Minibinder replacements against prefoldin subunit alpha

The site on prefoldin subunit alpha from Candidatus Pacearchaeota poses a mixed chemical problem: its helices present leucines and isoleucines among glutamates, glutamines and basic residues. A binder has to cover the hydrocarbon without stranding nearby polar groups away from water. All structures and binding effects here are computed, and none has been measured.

Target sequence: MKEKNEIDAEKIFQLKLFEKRINELQQQIQVIEEKINEIEYLKNGLDEIENSNDKEILSQIGPGIFVKTKLIENKKVFVDIGSKNICEKSIEEAKEFLTRQIKKIRDVREELVEEIEKIIKNLQEGKF

Starting binder, 63 residues: MSKVKLVRDMTEDELMDFFERIYKEGIMSKESTLKLAKLVGQVSGMTPEEIKEFVKRAKKILQ

The two are predicted to dock like this:
């Protein structure tokens, strides 16, 4: 009976699980970073709106396509707060909402960082 | 003796030694090791340019 072969197979399986998880984490971190960048961009855009009373602006209707519009209201915006629930918010309230969203996303990121640390610890202890 | 360190406590040289070891010992493929290097750069607060150079350095070591 070859118990050594069973141990080698379990080790190979465990390492394949690490490789799979690393791929997933890379995708998850990328999505998180893109989302943070989007929210920071939106926060900067809110400042521009607040300072642009009655100004003609270019409004994006799709990737690389803009239309000229005139800003009617610069003190309030309408925000999707989840599941297409649209709420009216002042510029300051919208910025506070976005800041809270970033904090939630950073908490998720920290959980992923902890998982990466565990993978690296196991690879170090895996003693190769 | 091999010390187990958190990523945040490892120097760039220590990280490169770690990547080289796991690849040369057959623990992980070159592709997966480079993905891990990119992840380490991302979670270490490196800029996109710093990550690019960090991964480029890892690629040279894994040749």
């Amino acid at each position: 009976m070859k118990e050594k072969n069973e141990i080698d197979a379990e080790k190979i399986f465990q390492l394949k699980l690490f490789e799979k998880r690393i791929n997933e984490l890379q995708q998850q971190i990328q999505v998180i970073e893109e989302k943070i960048n989007e929210i920071e961009y939106l926060k900067n855009g809110l400042d521009e709106i607040e300072n642009s009373n009655d100004k003609e602006i270019l409004s994006q209707i799709g990737p690389g396509i803009f239309v000229k519009t005139k800003l009617i209201e610069n003190k309030k915006v309408f925000v999707d707060i989840g599941s297409k629930n649209i709420c009216e918010k002042s510029i300051e309230e919208a910025k506070e909402f976005l800041t809270r969203q970033i904090k939630k996303i950073r908490d998720v990121r920290e959980e992923l960082v902890e998982e990466i640390e565990k993978i690296i610890k196991n690879l170090q202890e895996g003693k190769f | 003796m091999s010390k187990v360190k958190l990523v945040r406590d490892m120097t760039e040289d220590e990280l490169m030694d770690f990547f080289e070891r796991i690849y040369k010992e057959g623990i992980m493929s070159k592709e997966s090791t480079l993905k891990l290097a990119k992840l380490v750069g991302q979670v270490s607060g490196m800029t996109p340019e710093e990550i690019k150079e960090f991964v480029k350095r890892a690629k040279k070591i894994l040749q």

Each mutant is made from the best design so far, called the reference, and compared with it. The starting binder is the first reference.

The first mutant is V4K+E25Q+K38L+L39R. Binder Val4, in the N-terminal loop, rests on target Lys121, Gln124 and Glu125, while binder Leu39 in helix 2 meets target Leu25, Gln26, Ile29 and Ile116. The other two positions make little contact. Computed binding goes down sharply, and no reliable pose emerges. A charge among Leu39's largely nonpolar partners is a likely cause, though it is not tested alone.

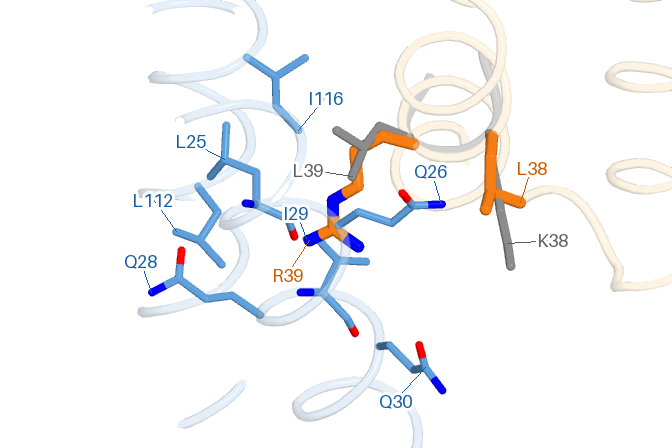
L39R and K38L overlaid on the reference pose near target Leu25, Gln26, Ile29 and Ile116, with old side chains gray, new ones orange and target residues blue. The close-ups each come from a single predicted structure, whose polar contacts are dashed; the text follows the consensus of the predictions, so the two can differ.

Next comes L6Y+F18Q+S29T+V43M. Binder Phe18 in helix 1 covers target Ile120, Leu123 and Gln124, and binder Val43 in helix 2 touches target Ile29 and Val113. The binder's loop residues Leu6 and Ser29 meet target Glu117 and Glu19, respectively. The mutant ranks lower. Its placement is uncertain, but losing the aromatic cover may contribute.

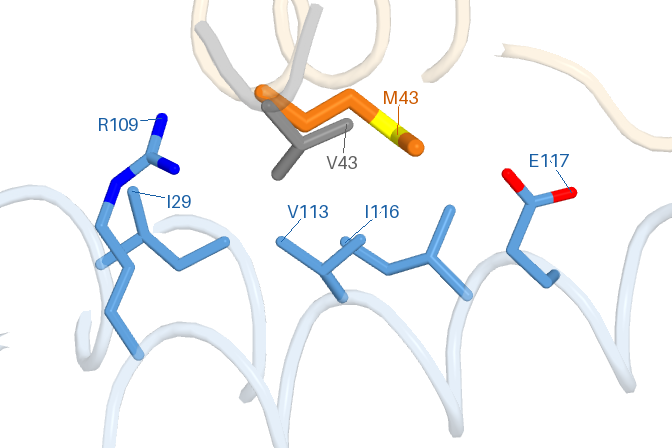
V43M beside target Ile29, Val113 and Ile116.

I22Y+K35N+L39P replaces binder Ile22, which grazes target Leu123, binder Lys35, which hydrogen-bonds to target Asn23 and lies against Gln26, and binder Leu39 again. The modelled interface deteriorates badly, leaving no dependable contacts. Proline probably both disrupts helix 2 and removes the leucine's packing.

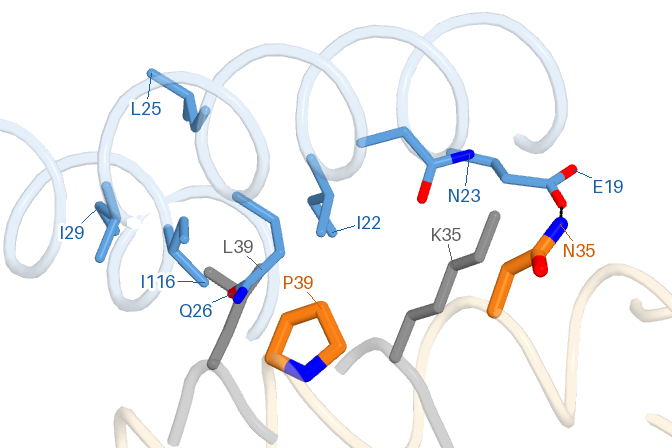
L39P and K35N near target Asn23, Leu25, Gln26 and Ile29.

In R8D+E25L+M28F+L36Y, the outgoing Arg8 forms a salt bridge with target Glu117, and binder Glu25 has no stable partner. Binder Met28 and Leu36 share target Ile22 and reach target Leu123 and Ile120, respectively. The predicted effect is strongly negative, with the pose unresolved. Repulsion between acids or crowding by tyrosine could each be responsible.

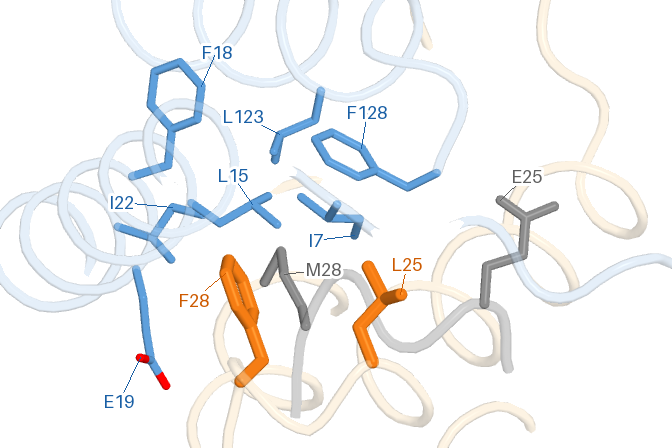
M28F and E25L with target Leu15, Phe18, Ile22 and Leu123.

V7R+M10A+Q42E follows. Binder Val7 contacts target Glu117 and Ile120, binder Met10 brushes target Gln124, and binder Gln42 lies on target Ile29 with a backbone hydrogen bond to Arg109. The modelled interaction gets much weaker. No trustworthy geometry results, but new charges beside the target's isoleucines may be costly to desolvate.

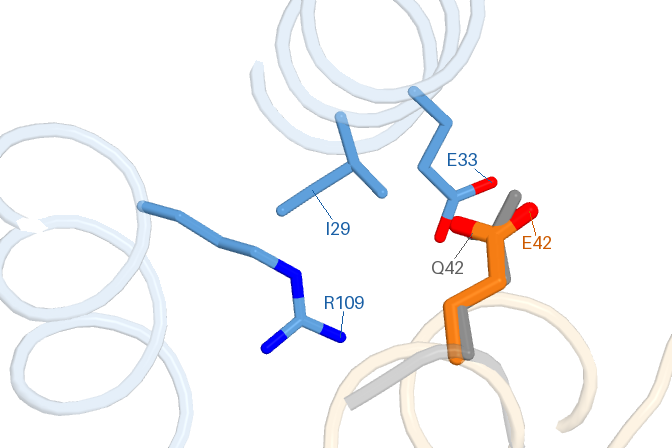
Q42E overlaid on the reference pose near target Ile29, Glu33 and Arg109.

E25Y+S29K+V43D changes the binder's unengaged Glu25, its Ser29, whose backbone bonds to target Glu19, and its Val43, which sits against target Ile29 and Val113. This mutant ranks far lower and cannot be placed reliably. A carboxylate on that nonpolar patch is the likeliest liability.

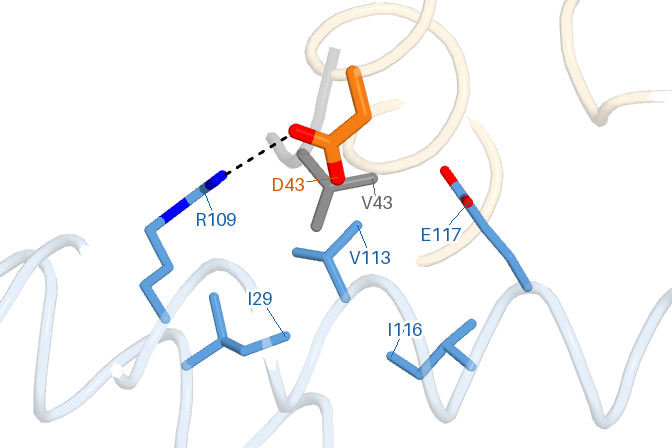
V43D with target Ile29, Arg109 and Val113.

In K5R+L6K+R21L+E25K, the original Lys5 bonds through its backbone to target Gln124, and binder Leu6 leans on target Glu117. Binder Arg21 skims target Leu123 and Gln124, while binder Glu25 is free. Computed binding goes down. The pose is uncertain, and the contacts offer no clear explanation.

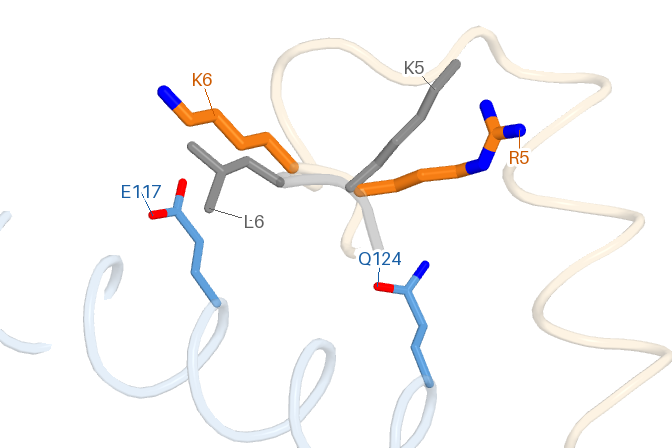
K5R and L6K beside target Glu117 and Gln124.

R21L+S32A+K35A+L36N combines the same replacement of Arg21 with three in helix 2. There Ser32 touches target Glu19, Lys35 bonds to target Asn23, and Leu36 spans target Ile22 and Ile120. The modelled interface deteriorates severely, with no settled pose. A polar asparagine between two isoleucines plausibly accounts for part of the loss.

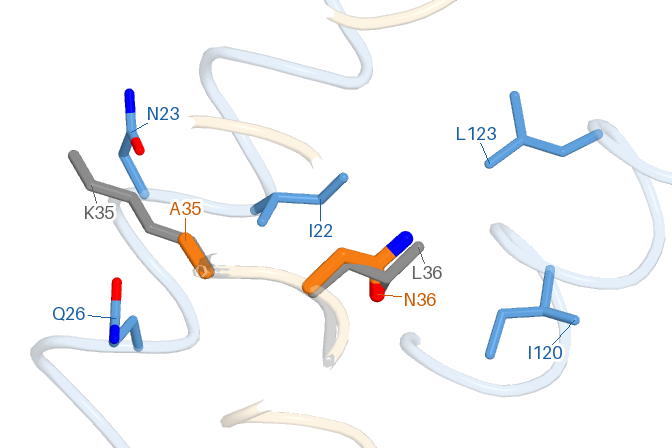
L36N and K35A overlaid on the reference pose near target Ile22, Asn23 and Ile120.

I27L alters a single binder loop residue that rests on target Phe128. The predicted effect is positive, and this mutant becomes the reference. Leu27 now lies against target Leu15, suggesting that moving the side chain's branch point gives a better fit on this nonpolar surface.

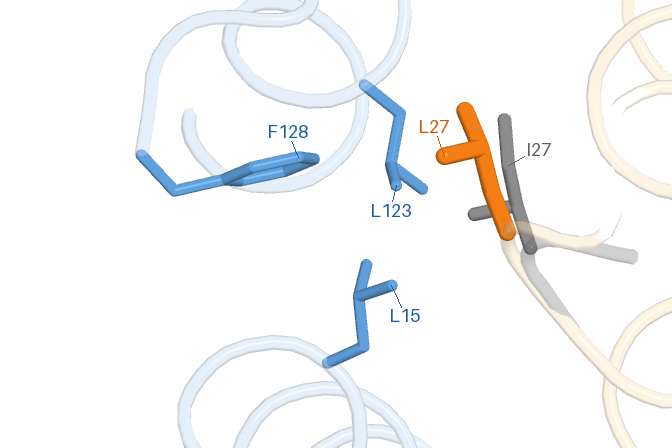
I27L among target Leu15, Leu123 and Phe128.

V7A+M28F+S32G changes binder Val7, on target Glu117 and Ile120, binder Met28, on target Ile22 and Leu123, and binder Ser32, on target Glu19. Computed binding goes up, and all three replacements carry forward. Phe28 keeps methionine's partners and adds target Phe18 and Glu19, while Ala7 retains the backbone bond to Glu117. Gly32 hardly reaches Glu19, but binder Ser29 gains a hydrogen bond to it, and binder Arg8 regains its salt bridge to Glu117. Broader aromatic packing may help, although no replacement is isolated. The earlier loss with M28F may therefore reflect its companions.

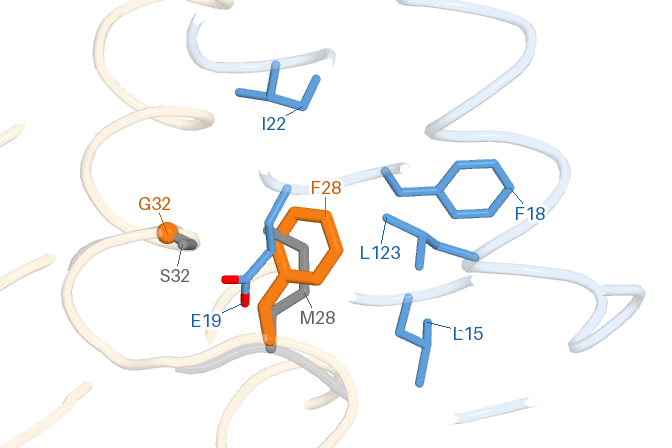
M28F and S32G with target Phe18, Glu19, Ile22 and Leu123.

K35L exchanges the binder lysine that hydrogen-bonds to target Asn23. The modelled interaction gets far weaker. Leucine still touches Asn23 but cannot bond to its amide, so this spot appears to prefer a polar side chain.

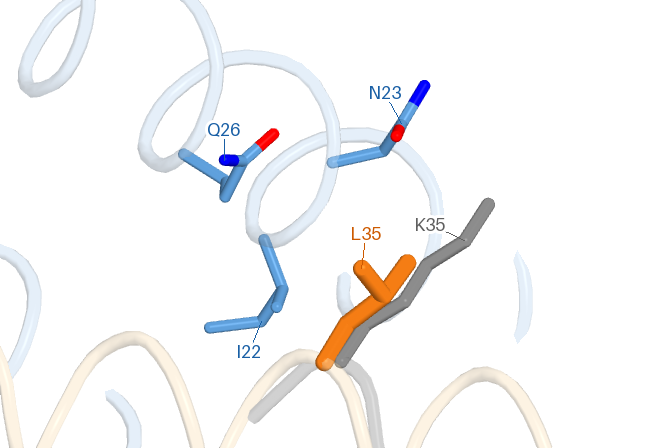
K35L beside target Ile22, Asn23 and Gln26.

S2P+K24R+V43I changes two binder residues without lasting contacts, along with Val43 on target Ile29 and Val113. Computed binding is about level, and the reference stays. Ile43 meets target Val113 and Ile116, and binder Leu27 picks up target Phe128. Isoleucine seems to trade one nonpolar contact for another.

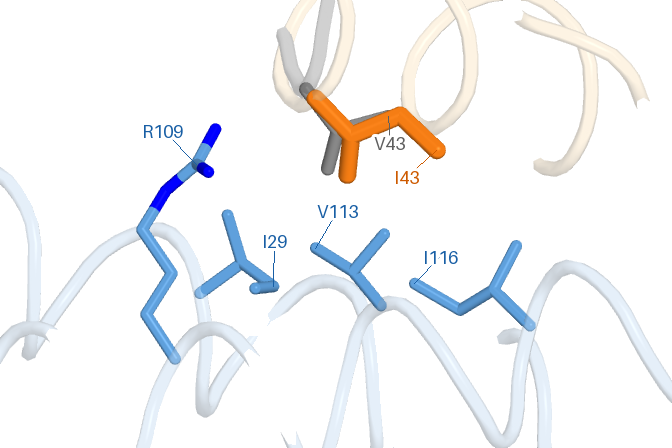
V43I with target Ile29, Val113 and Ile116.

P48Q replaces a proline in binder helix 3 that has no regular target partner. The predicted effect is neutral, and the replacement is not kept. Glutamine also finds no partner, which probably explains the indifference.

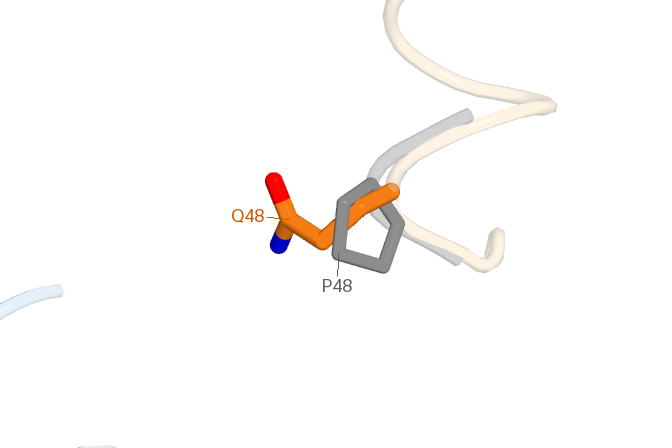
P48Q, with no target residue near enough to draw.

In L6R+R8K+R21W+K35Q, the outgoing Leu6 touches target Glu117, and binder Arg8 forms salt bridges with target Glu110 and Glu117. Binder Arg21 bonds to the backbone of target Gln124, and binder Lys35 to target Asn23. The modelled interface improves, making this the reference. Trp21 lies across target Leu123 and Gln124, while binder Phe18 loses Leu123. Arg6 still touches Glu117, Lys8 keeps only the backbone bond to it, and Gln35 makes glancing contacts. Tryptophan packing may outweigh the lost polar bonds, and glutamine may suit the polar surroundings where leucine does not, but the contributions cannot be separated.

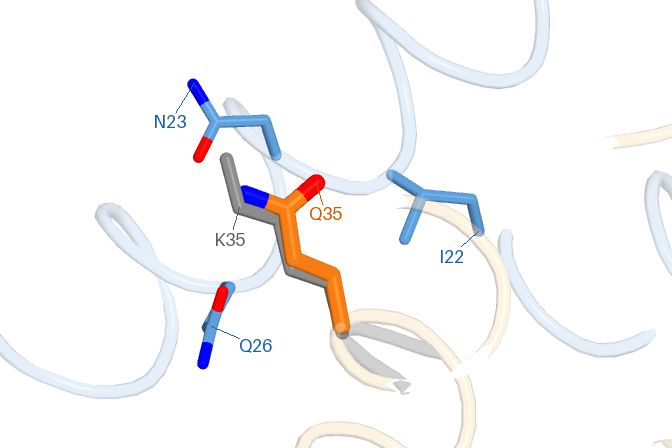
K35Q near target Ile22, Asn23 and Gln26.

R6Y+A7L+L36V+V43K alters binder Arg6 and Ala7, both at target Glu117, binder Leu36, on target Ile22 and Ile120, and binder Val43, on target Ile29 and Val113. Computed binding goes down steeply, and no convincing pose remains. Charge at position 43 is again a suspect, as is the shorter reach of Val36.

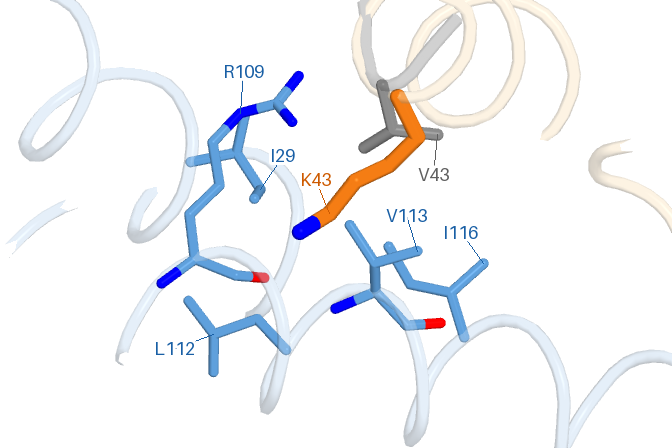
V43K overlaid on the reference pose near target Ile29, Arg109 and Val113.

V4P+K38R+P48Q changes binder Val4, on target Lys121, Gln124 and Glu125, binder Lys38, just within reach of target Gln26, and the unengaged binder Pro48. The mutant ranks about the same and is not adopted. Pro4 keeps Gln124 and Glu125 but loses Lys121, and the other two stay peripheral, so the interface is probably little disturbed.

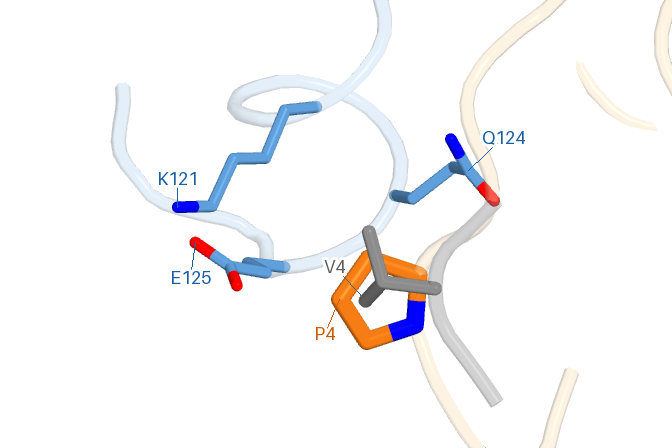
V4P beside target Lys121, Gln124 and Glu125.

The best design overall carries L6R+V7A+R8K+R21W+I27L+M28F+S32G+K35Q. It ranks far higher than the start, and its interface is predicted with confidence.

Final binder: MSKVKRAKDMTEDELMDFFEWIYKEGLFSKEGTLQLAKLVGQVSGMTPEEIKEFVKRAKKILQ

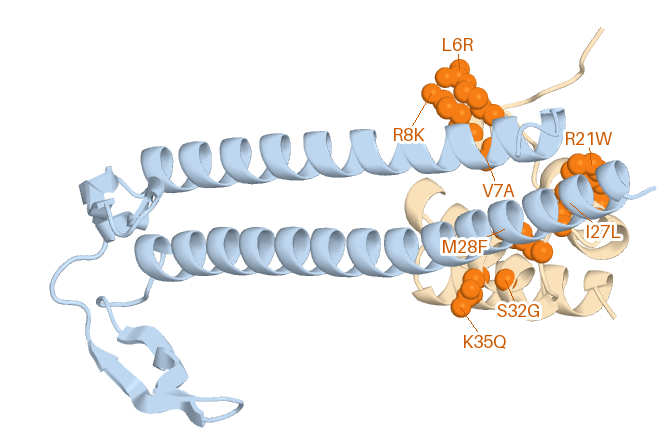
The final complex, with the target pale blue, the binder pale orange and side chains that differ from the start as orange spheres.

The predictions favor nonpolar cover for this target's helices. Binder Leu36, Leu39 and a valine or isoleucine at 43 serve the stretch formed by target Ile22, Leu25, Ile29, Val113, Ile116 and Ile120. Leucine at binder position 27, the only gain isolated by a single replacement, ends up against target Leu15 and Phe128. Aromatic rings at binder positions 18, 21 and 28 extend the cover over target Phe18, Ile120, Leu123 and Gln124.

At the polar margins, the favored design offers backbone hydrogen bonds from binder positions 5, 7 and 8 to target Gln124 and Glu117, a serine at 29 for target Glu19, and a polar side chain at 35 near target Asn23. Leucine at 35 is the clearest thing to avoid. With less certainty, since these come in combinations, the predictions also disfavor charge at binder positions 39 and 43, proline within helix 2, and polar replacements at 18 and 36.